Scientist: Which surface of the target does this binder cover?

Colleague: A patch of helices, loops and a little strand on a bacterial MaoC-like domain-containing protein. Every structure and binding outcome here is computed, not measured.

Scientist: The target's sequence is: MAKQVCYEDVELGTEVTPLAKIATTRMLVQWAGASGDFNPLHYDEDFAKAMGVGAPIVHGALKRAWLGQLMTDWIGEDGRLKKLSCQYRGMDYPRKMKTMEEPRDGETWWCKGKVIKKYEEGGEHLVECEIWVENGKGDRTTPGSALVALPARKKK

Our 92-residue starting minibinder is: MTLRERIKEKVEKWAKENGLDITVKFNPYSQETEDSHPISSLLVNGKGEVVKLPIEKFDDLLDFLDEEIGEEYGANFAYSEYEDKRYLYVLN

Here is the predicted structure of the unmutated complex.
Amino acid sequence: MAKQVCYEDVELGTEVTPLAKIATTRMLVQWAGASGDFNPLHYDEDFAKAMGVGAPIVHGALKRAWLGQLMTDWIGEDGRLKKLSCQYRGMDYPRKMKTMEEPRDGETWWCKGKVIKKYEEGGEHLVECEIWVENGKGDRTTPGSALVALPARKKK
Amino acid sequence: MTLRERIKEKVEKWAKENGLDITVKFNPYSQETEDSHPISSLLVNGKGEVVKLPIEKFDDLLDFLDEEIGEEYGANFAYSEYEDKRYLYVLN
């Protein structure tokens, strides 16, 4: 477990610990089963072409879940994720599979964030972050924001 | 009013406010069923010709649509480019 991030540890511009993801067609199948989102845009090549995206795309909600994990991993057990929002501005295309478990070579996605605001409200130590998912070319295909509550550091 | 009708209304409003002759042509797969997902369209002019805005203008349109429609319908607006056309999407 990483050391607990406390309110006093962050300042404007502090970077959230980056989170790497490898989206695969297998991951999309797993997400579809777990979420119930079986829209053909995520698995049917002909449907995706007809819709103008060219090939099946990663679910927006899966990328939102990645950003959720980005924040919960960073804020730790004593932090609370109060608000998270994002926009699905760009399309992300999963790697195909080489074997049942091994993906083909391709992109690594990076979930990132930085602190843009700190304030205290209602007895809570609040931190607002800009967050986003980058594709392998560095494009921010899924920008957003998060609001977290962080614990105060214990005093001696 | 359907989500497609609202999209058309707001795109045309935005276009007018920006001095542009633009409306939408919905992809036939963008059927008006129980849900809005997925809705795909092209921007066209009064002659039905596809219009490709500078990316900065297109991003402004997406922000406008998010503000005007997004909360009401739980919709998110995005784009892609395929075969030299830029598609406007509604995603959930």

Each mutant is built on the incumbent, the best design so far, and compared with it. Do the binder swaps D63E and Y82F leave binding unchanged?

Colleague: The starting binder has no reliable placement, so its contacts are unknown. Yes, predicted binding is about the same, and neither swap stays. Glu63, in the second helix, grazes target Arg89, while strand residue Phe82 rests against target Lys49, Gly52 and Gly54, without evident benefit.

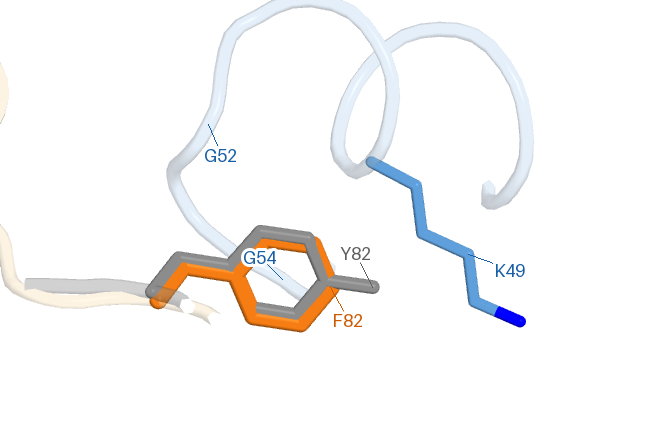
Y82F beside target Lys49, Gly52 and Gly54, with the old side chain gray, the new one orange and target residues blue. In every panel, a dashed line is a polar contact in that particular model; the text counts only contacts that most of the models share.

Scientist: F77W with Y87S, in the fourth and fifth strands: keep or toss?

Colleague: Toss; predicted binding worsens. Neither version docks convincingly, so contacts cannot explain why.

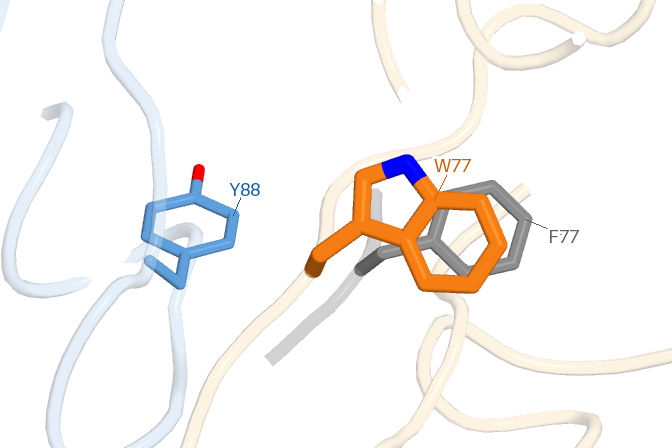
F77W with target Tyr88.

Scientist: Say we put Y82H in the fourth strand and N92I at the tail. Gain, loss, or no real change?

Colleague: A predicted loss. The placement remains uncertain, and so does the cause.

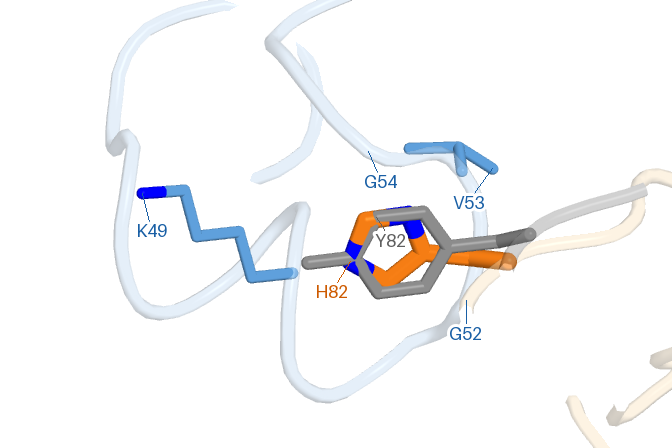
Y82H with target Lys49, Gly52, Val53 and Gly54.

Scientist: Does N76H, in the fourth strand, leave binding unchanged?

Colleague: No, modelled binding goes down, again without a dependable interface to interpret.

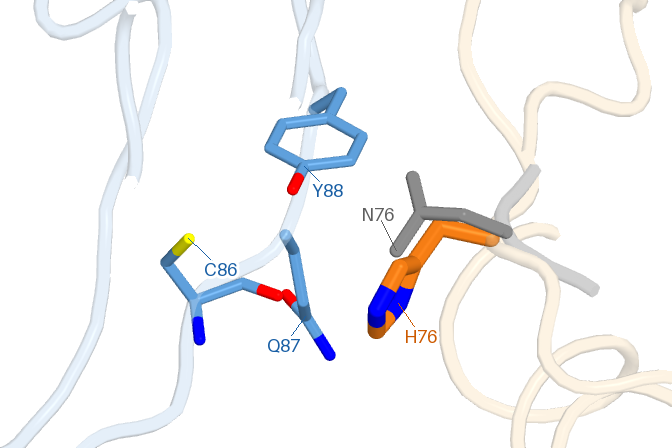
N76H with target Cys86, Gln87 and Tyr88.

Scientist: L62W, in the second helix: keep or toss?

Colleague: Either; expected binding is about the same, so the incumbent stays. The larger side chain leaves the docking unresolved.

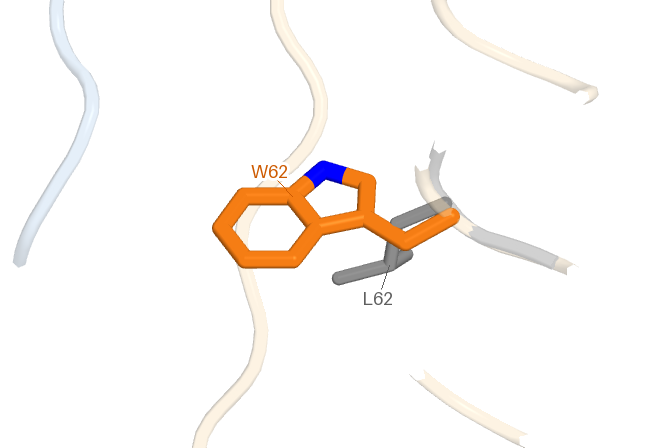
L62W, with the old binder laid onto the new pose and no target residue near enough to draw.

Scientist: Say we introduce Y29L in a loop and Y79R in the fourth strand. Gain, loss, or neither?

Colleague: A predicted gain, and both carry forward. The binder now has a defined position: Leu29 touches target Ala50, and Arg79 hydrogen-bonds to target Arg89, backbone to backbone. That bond does not require arginine's charge, and neither swap can be credited alone.

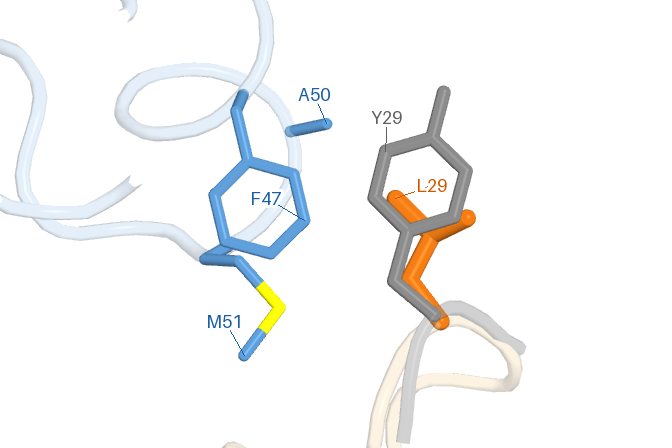
Y29L with target Phe47, Ala50 and Met51.

Scientist: Binder Pro38, in the third strand, rests on target Leu41. Does P38I leave binding unchanged?

Colleague: No, computed binding goes up, making this the incumbent. Ile38 touches target Asn39 as well as Leu41, though binder Leu91 leaves target Tyr88. Removing proline plausibly suits the strand, since it restores a backbone hydrogen-bond donor.

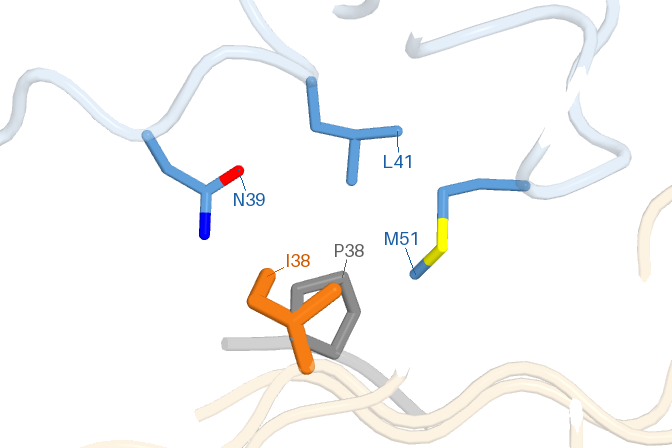
P38I with target Asn39, Leu41 and Met51.

Scientist: Binder loop residue Asn27 hydrogen-bonds to target Ala50's backbone, while Val44, in our third strand, has no lasting target contact. N27D with V44I: keep or toss?

Colleague: Toss; predicted binding worsens. Asp27 only brushes target Ala50 and Met51, and binder Asp66 trades its salt bridge to target Arg89 for contact with Gln87. Aspartate lacks asparagine's amide donor, which may explain the missing backbone bond, though the swaps are not separated here.

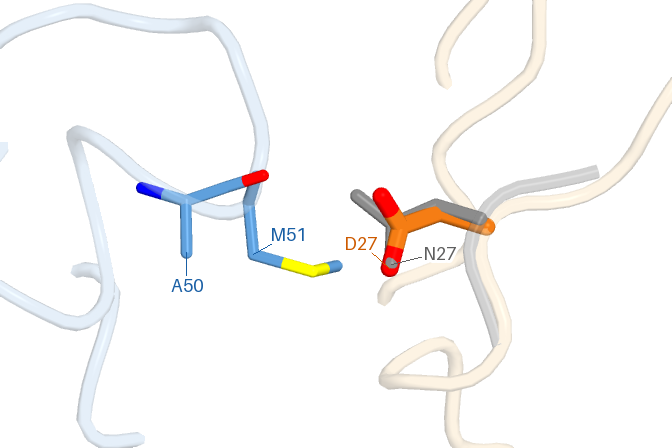
N27D with target Ala50 and Met51.

Scientist: Binder Asn76 lies against target Tyr88 and hydrogen-bonds to its backbone. Say we make N76Q: gain, loss, or no real change?

Colleague: No real change is predicted, so Asn76 stays. The longer Gln76 still touches Tyr88 but loses the bond. Binder Ile38 picks up target Phe47 while binder Leu91 leaves target Met91, so the changes may cancel.

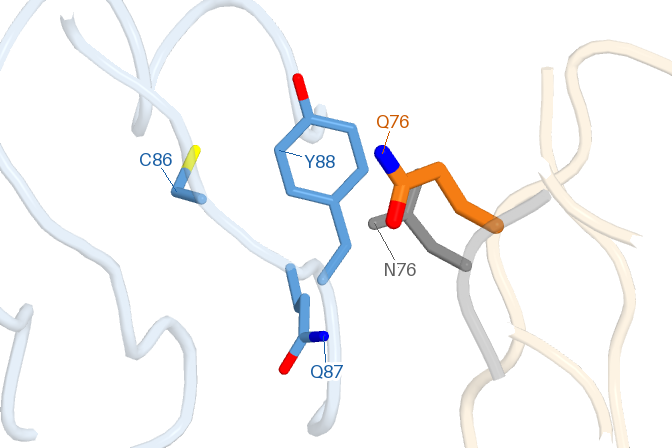
N76Q with target Cys86, Gln87 and Tyr88.

Scientist: Binder strand residues Val44 and Glu81 make no consistent target contact. Do V44I and E81D leave binding unchanged?

Colleague: No, modelled binding goes up, and both join the incumbent. Neither new residue holds the target either. Elsewhere, binder Leu29 gains target Phe47 and Met51, binder Gln31 hydrogen-bonds to target Asn39, and binder Ser80 leaves target Val53. The benefit looks indirect and cannot be assigned to one swap.

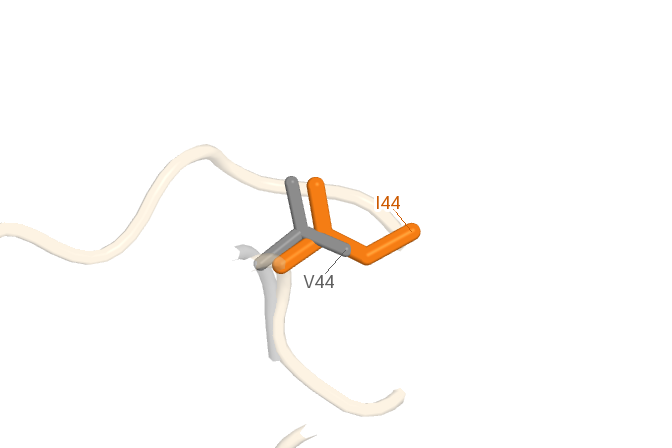
V44I, with no target residue near enough to draw.

Scientist: Gln31, in our second strand, has that bond to target Asn39, and binder Phe77 skims target Tyr88 and Arg89. Q31E with F77W: keep or toss?

Colleague: Toss; expected binding worsens. Trp77 makes a backbone hydrogen bond to target Arg89, but Glu31 disengages. Nonpolar contacts also shuffle, with binder Leu29 exchanging target Phe47 and Met51 for Ala50. Replacing a bonding amide with a charge may hurt, but so may the bulkier ring.

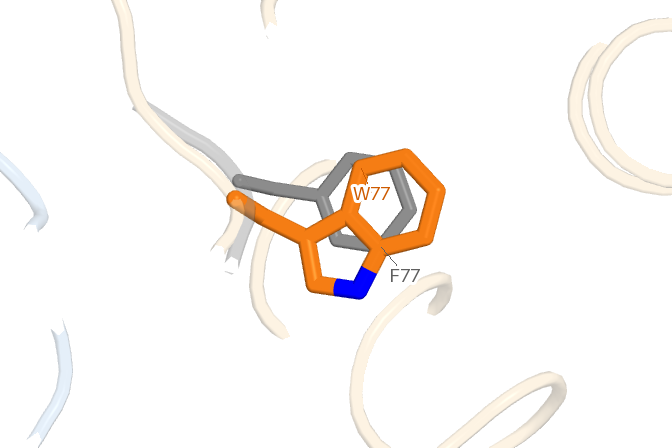
F77W, with no target residue near enough to draw.

Scientist: Binder Asn76 now touches target Gln87 and Tyr88, still bonding to the latter's backbone. Say we put N76Q into this incumbent. Gain, loss, or neither?

Colleague: A predicted loss. Gln76 retains only the packing against Tyr88, while binder Leu29 loses target Phe47 and binder Gln31 loses its bond to target Asn39. This time, apparently, nothing compensates.

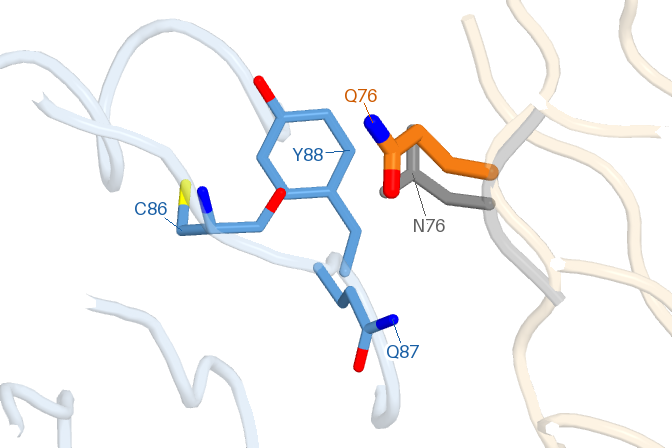
N76Q beside target Cys86, Gln87 and Tyr88.

Scientist: Binder Tyr89, in the fifth strand, contacts target Met51, Val53 and Met91 and hydrogen-bonds to Met51's backbone. Does Y89I leave binding unchanged?

Colleague: No, computed binding goes up, and the swap stays. Ile89 keeps only Val53 and Met91. Binder Asp66 gains target Gln87, while binder Leu29 and Tyr82 shed some contacts. A compact nonpolar side chain may fit here well enough to outweigh a lost hydrogen bond.

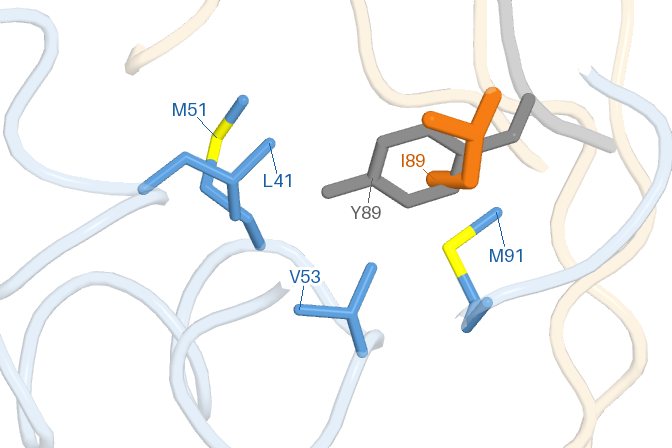
Y89I with target Leu41, Met51, Val53 and Met91.

Scientist: Binder Ile38 touches target Asn39, Leu41 and Met51, and Ile89 has the two contacts you named. Reverting with I38P and I89Y: keep or toss?

Colleague: Toss; predicted binding worsens sharply. Pro38 retains only target Leu41. Tyr89 recovers its former contacts and adds Leu41, but the backbone bond between binder Arg79 and target Arg89 disappears. Together, proline and the large ring may misalign the binder's strands.

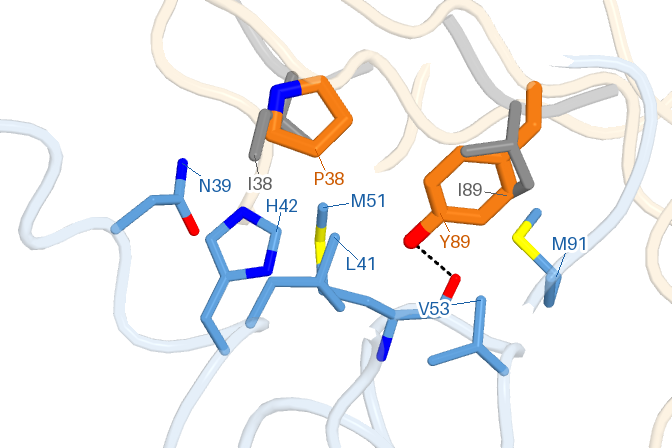
I89Y and I38P with target Asn39, Leu41, Met51, Val53 and Met91.

Scientist: So Ile38 keeps its three contacts, and binder Asn76 still touches and bonds to target Tyr88. Say we combine I38S and N76Q. Gain, loss, or no real change?

Colleague: A predicted gain, and both carry forward. Ser38 hydrogen-bonds to target Asn39. Gln76 still touches target Tyr88 and now bonds to Arg64 and the backbone of Cys86, while binder Asn92 bonds to target Asp37. Since N76Q alone does not help in earlier incumbents, the small serine may allow a seating that suits glutamine's reach.

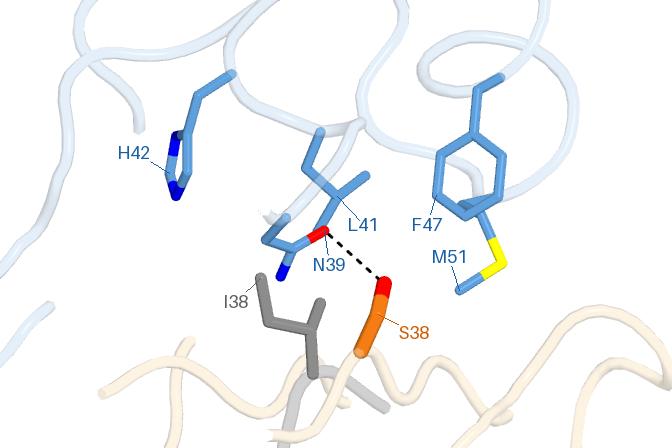
I38S with target Asn39, Leu41, His42, Phe47 and Met51.

Scientist: With binder Ser38 bonded to target Asn39, does S38P leave binding unchanged?

Colleague: No, modelled binding falls steeply. Pro38 touches target Asn39, Leu41 and Met51 but makes no hydrogen bond to them. Binder Gln76 loses target Arg64, and binder Asp66 loses its salt bridge to target Arg89. Both isoleucine and serine beat proline here, suggesting a backbone problem beyond the missing hydroxyl.

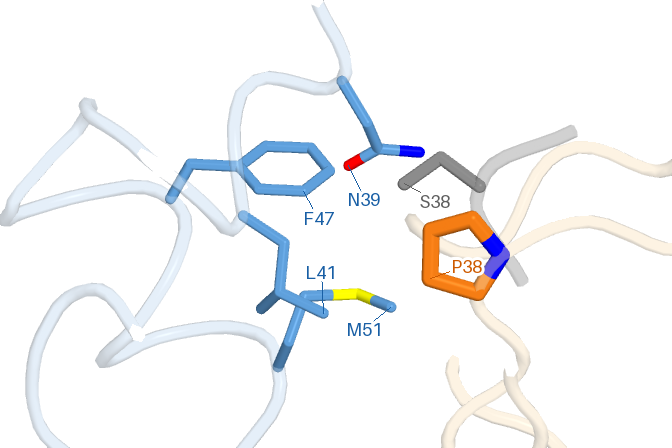
S38P with target Asn39, Leu41, Phe47 and Met51.

Scientist: In our fifth strand, Val90 grazes target Asn39, and Leu91 nestles against target Ile57 and Tyr88. V90R with L91K: keep or toss?

Colleague: Toss; predicted binding is far weaker. Arg90 finds no stable partner. Lys91 touches target Ile57 and Met91 but sits near target Lys63, another positive charge. The bonds to target Arg64 and Asp37 also vanish. Repulsion and charge in a nonpolar patch are plausible causes, though either swap could contribute.

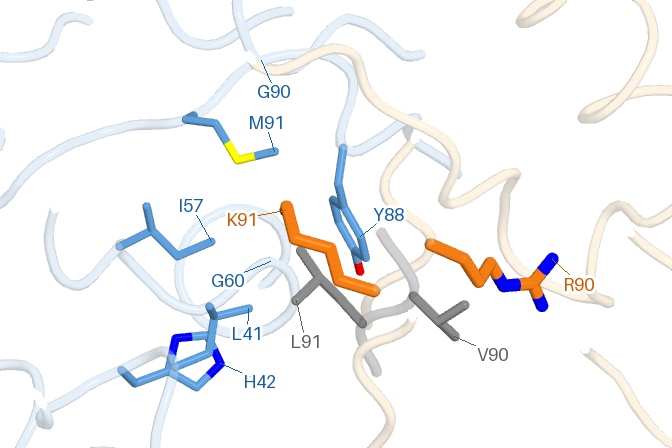
L91K and V90R with target Leu41, His42, Ile57, Tyr88 and Met91.

Scientist: Which design is best overall?

Colleague: The one carrying Y29L, P38S, V44I, N76Q, Y79R, E81D and Y89I. It is predicted to bind far better than the start, with a confidently modelled interface.

Its sequence is: MTLRERIKEKVEKWAKENGLDITVKFNPLSQETEDSHSISSLLINGKGEVVKLPIEKFDDLLDFLDEEIGEEYGAQFARSDYEDKRYLIVLN

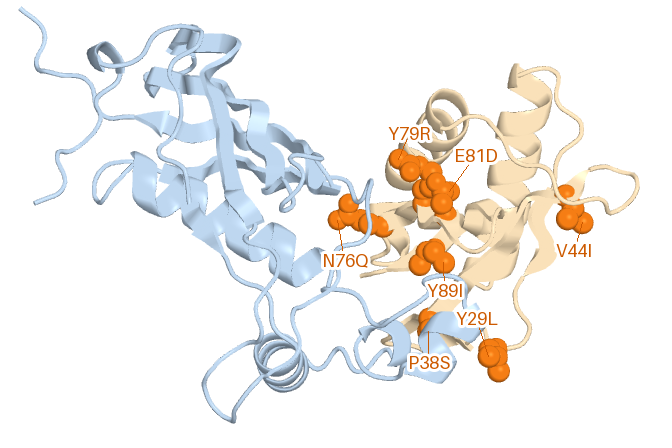
The final complex, with the target pale blue, the binder pale orange and side chains that differ from the start as orange spheres.

Scientist: What does this target want from a binder?

Colleague: The predictions favor a strand running along target Tyr88 and Arg89, hydrogen-bonded through binder positions 77 and 79, with acidic side chains at binder 63 and 66 pairing with Arg89. They favor aliphatic binder residues on the nonpolar patches: Leu29 on target Phe47 and Met51, Ile89 on target Val53 and Met91, and Leu91 on target Ile57 and Tyr88.

Neutral polar binder residues supply further hydrogen bonds. Asn27, Ser40 and Ser80 meet the target backbone from Ala50 to Gly52, Ser38 meets target Asn39, and Asn92 meets target Asp37. Gln76 reaches target Arg64 and Cys86, but is favored only alongside Ser38.

The predictions argue most directly against proline at binder position 38. Less certainly, because those swaps come in pairs, they disfavor acids at binder 27 and 31 and positive charges at binder 90 and 91.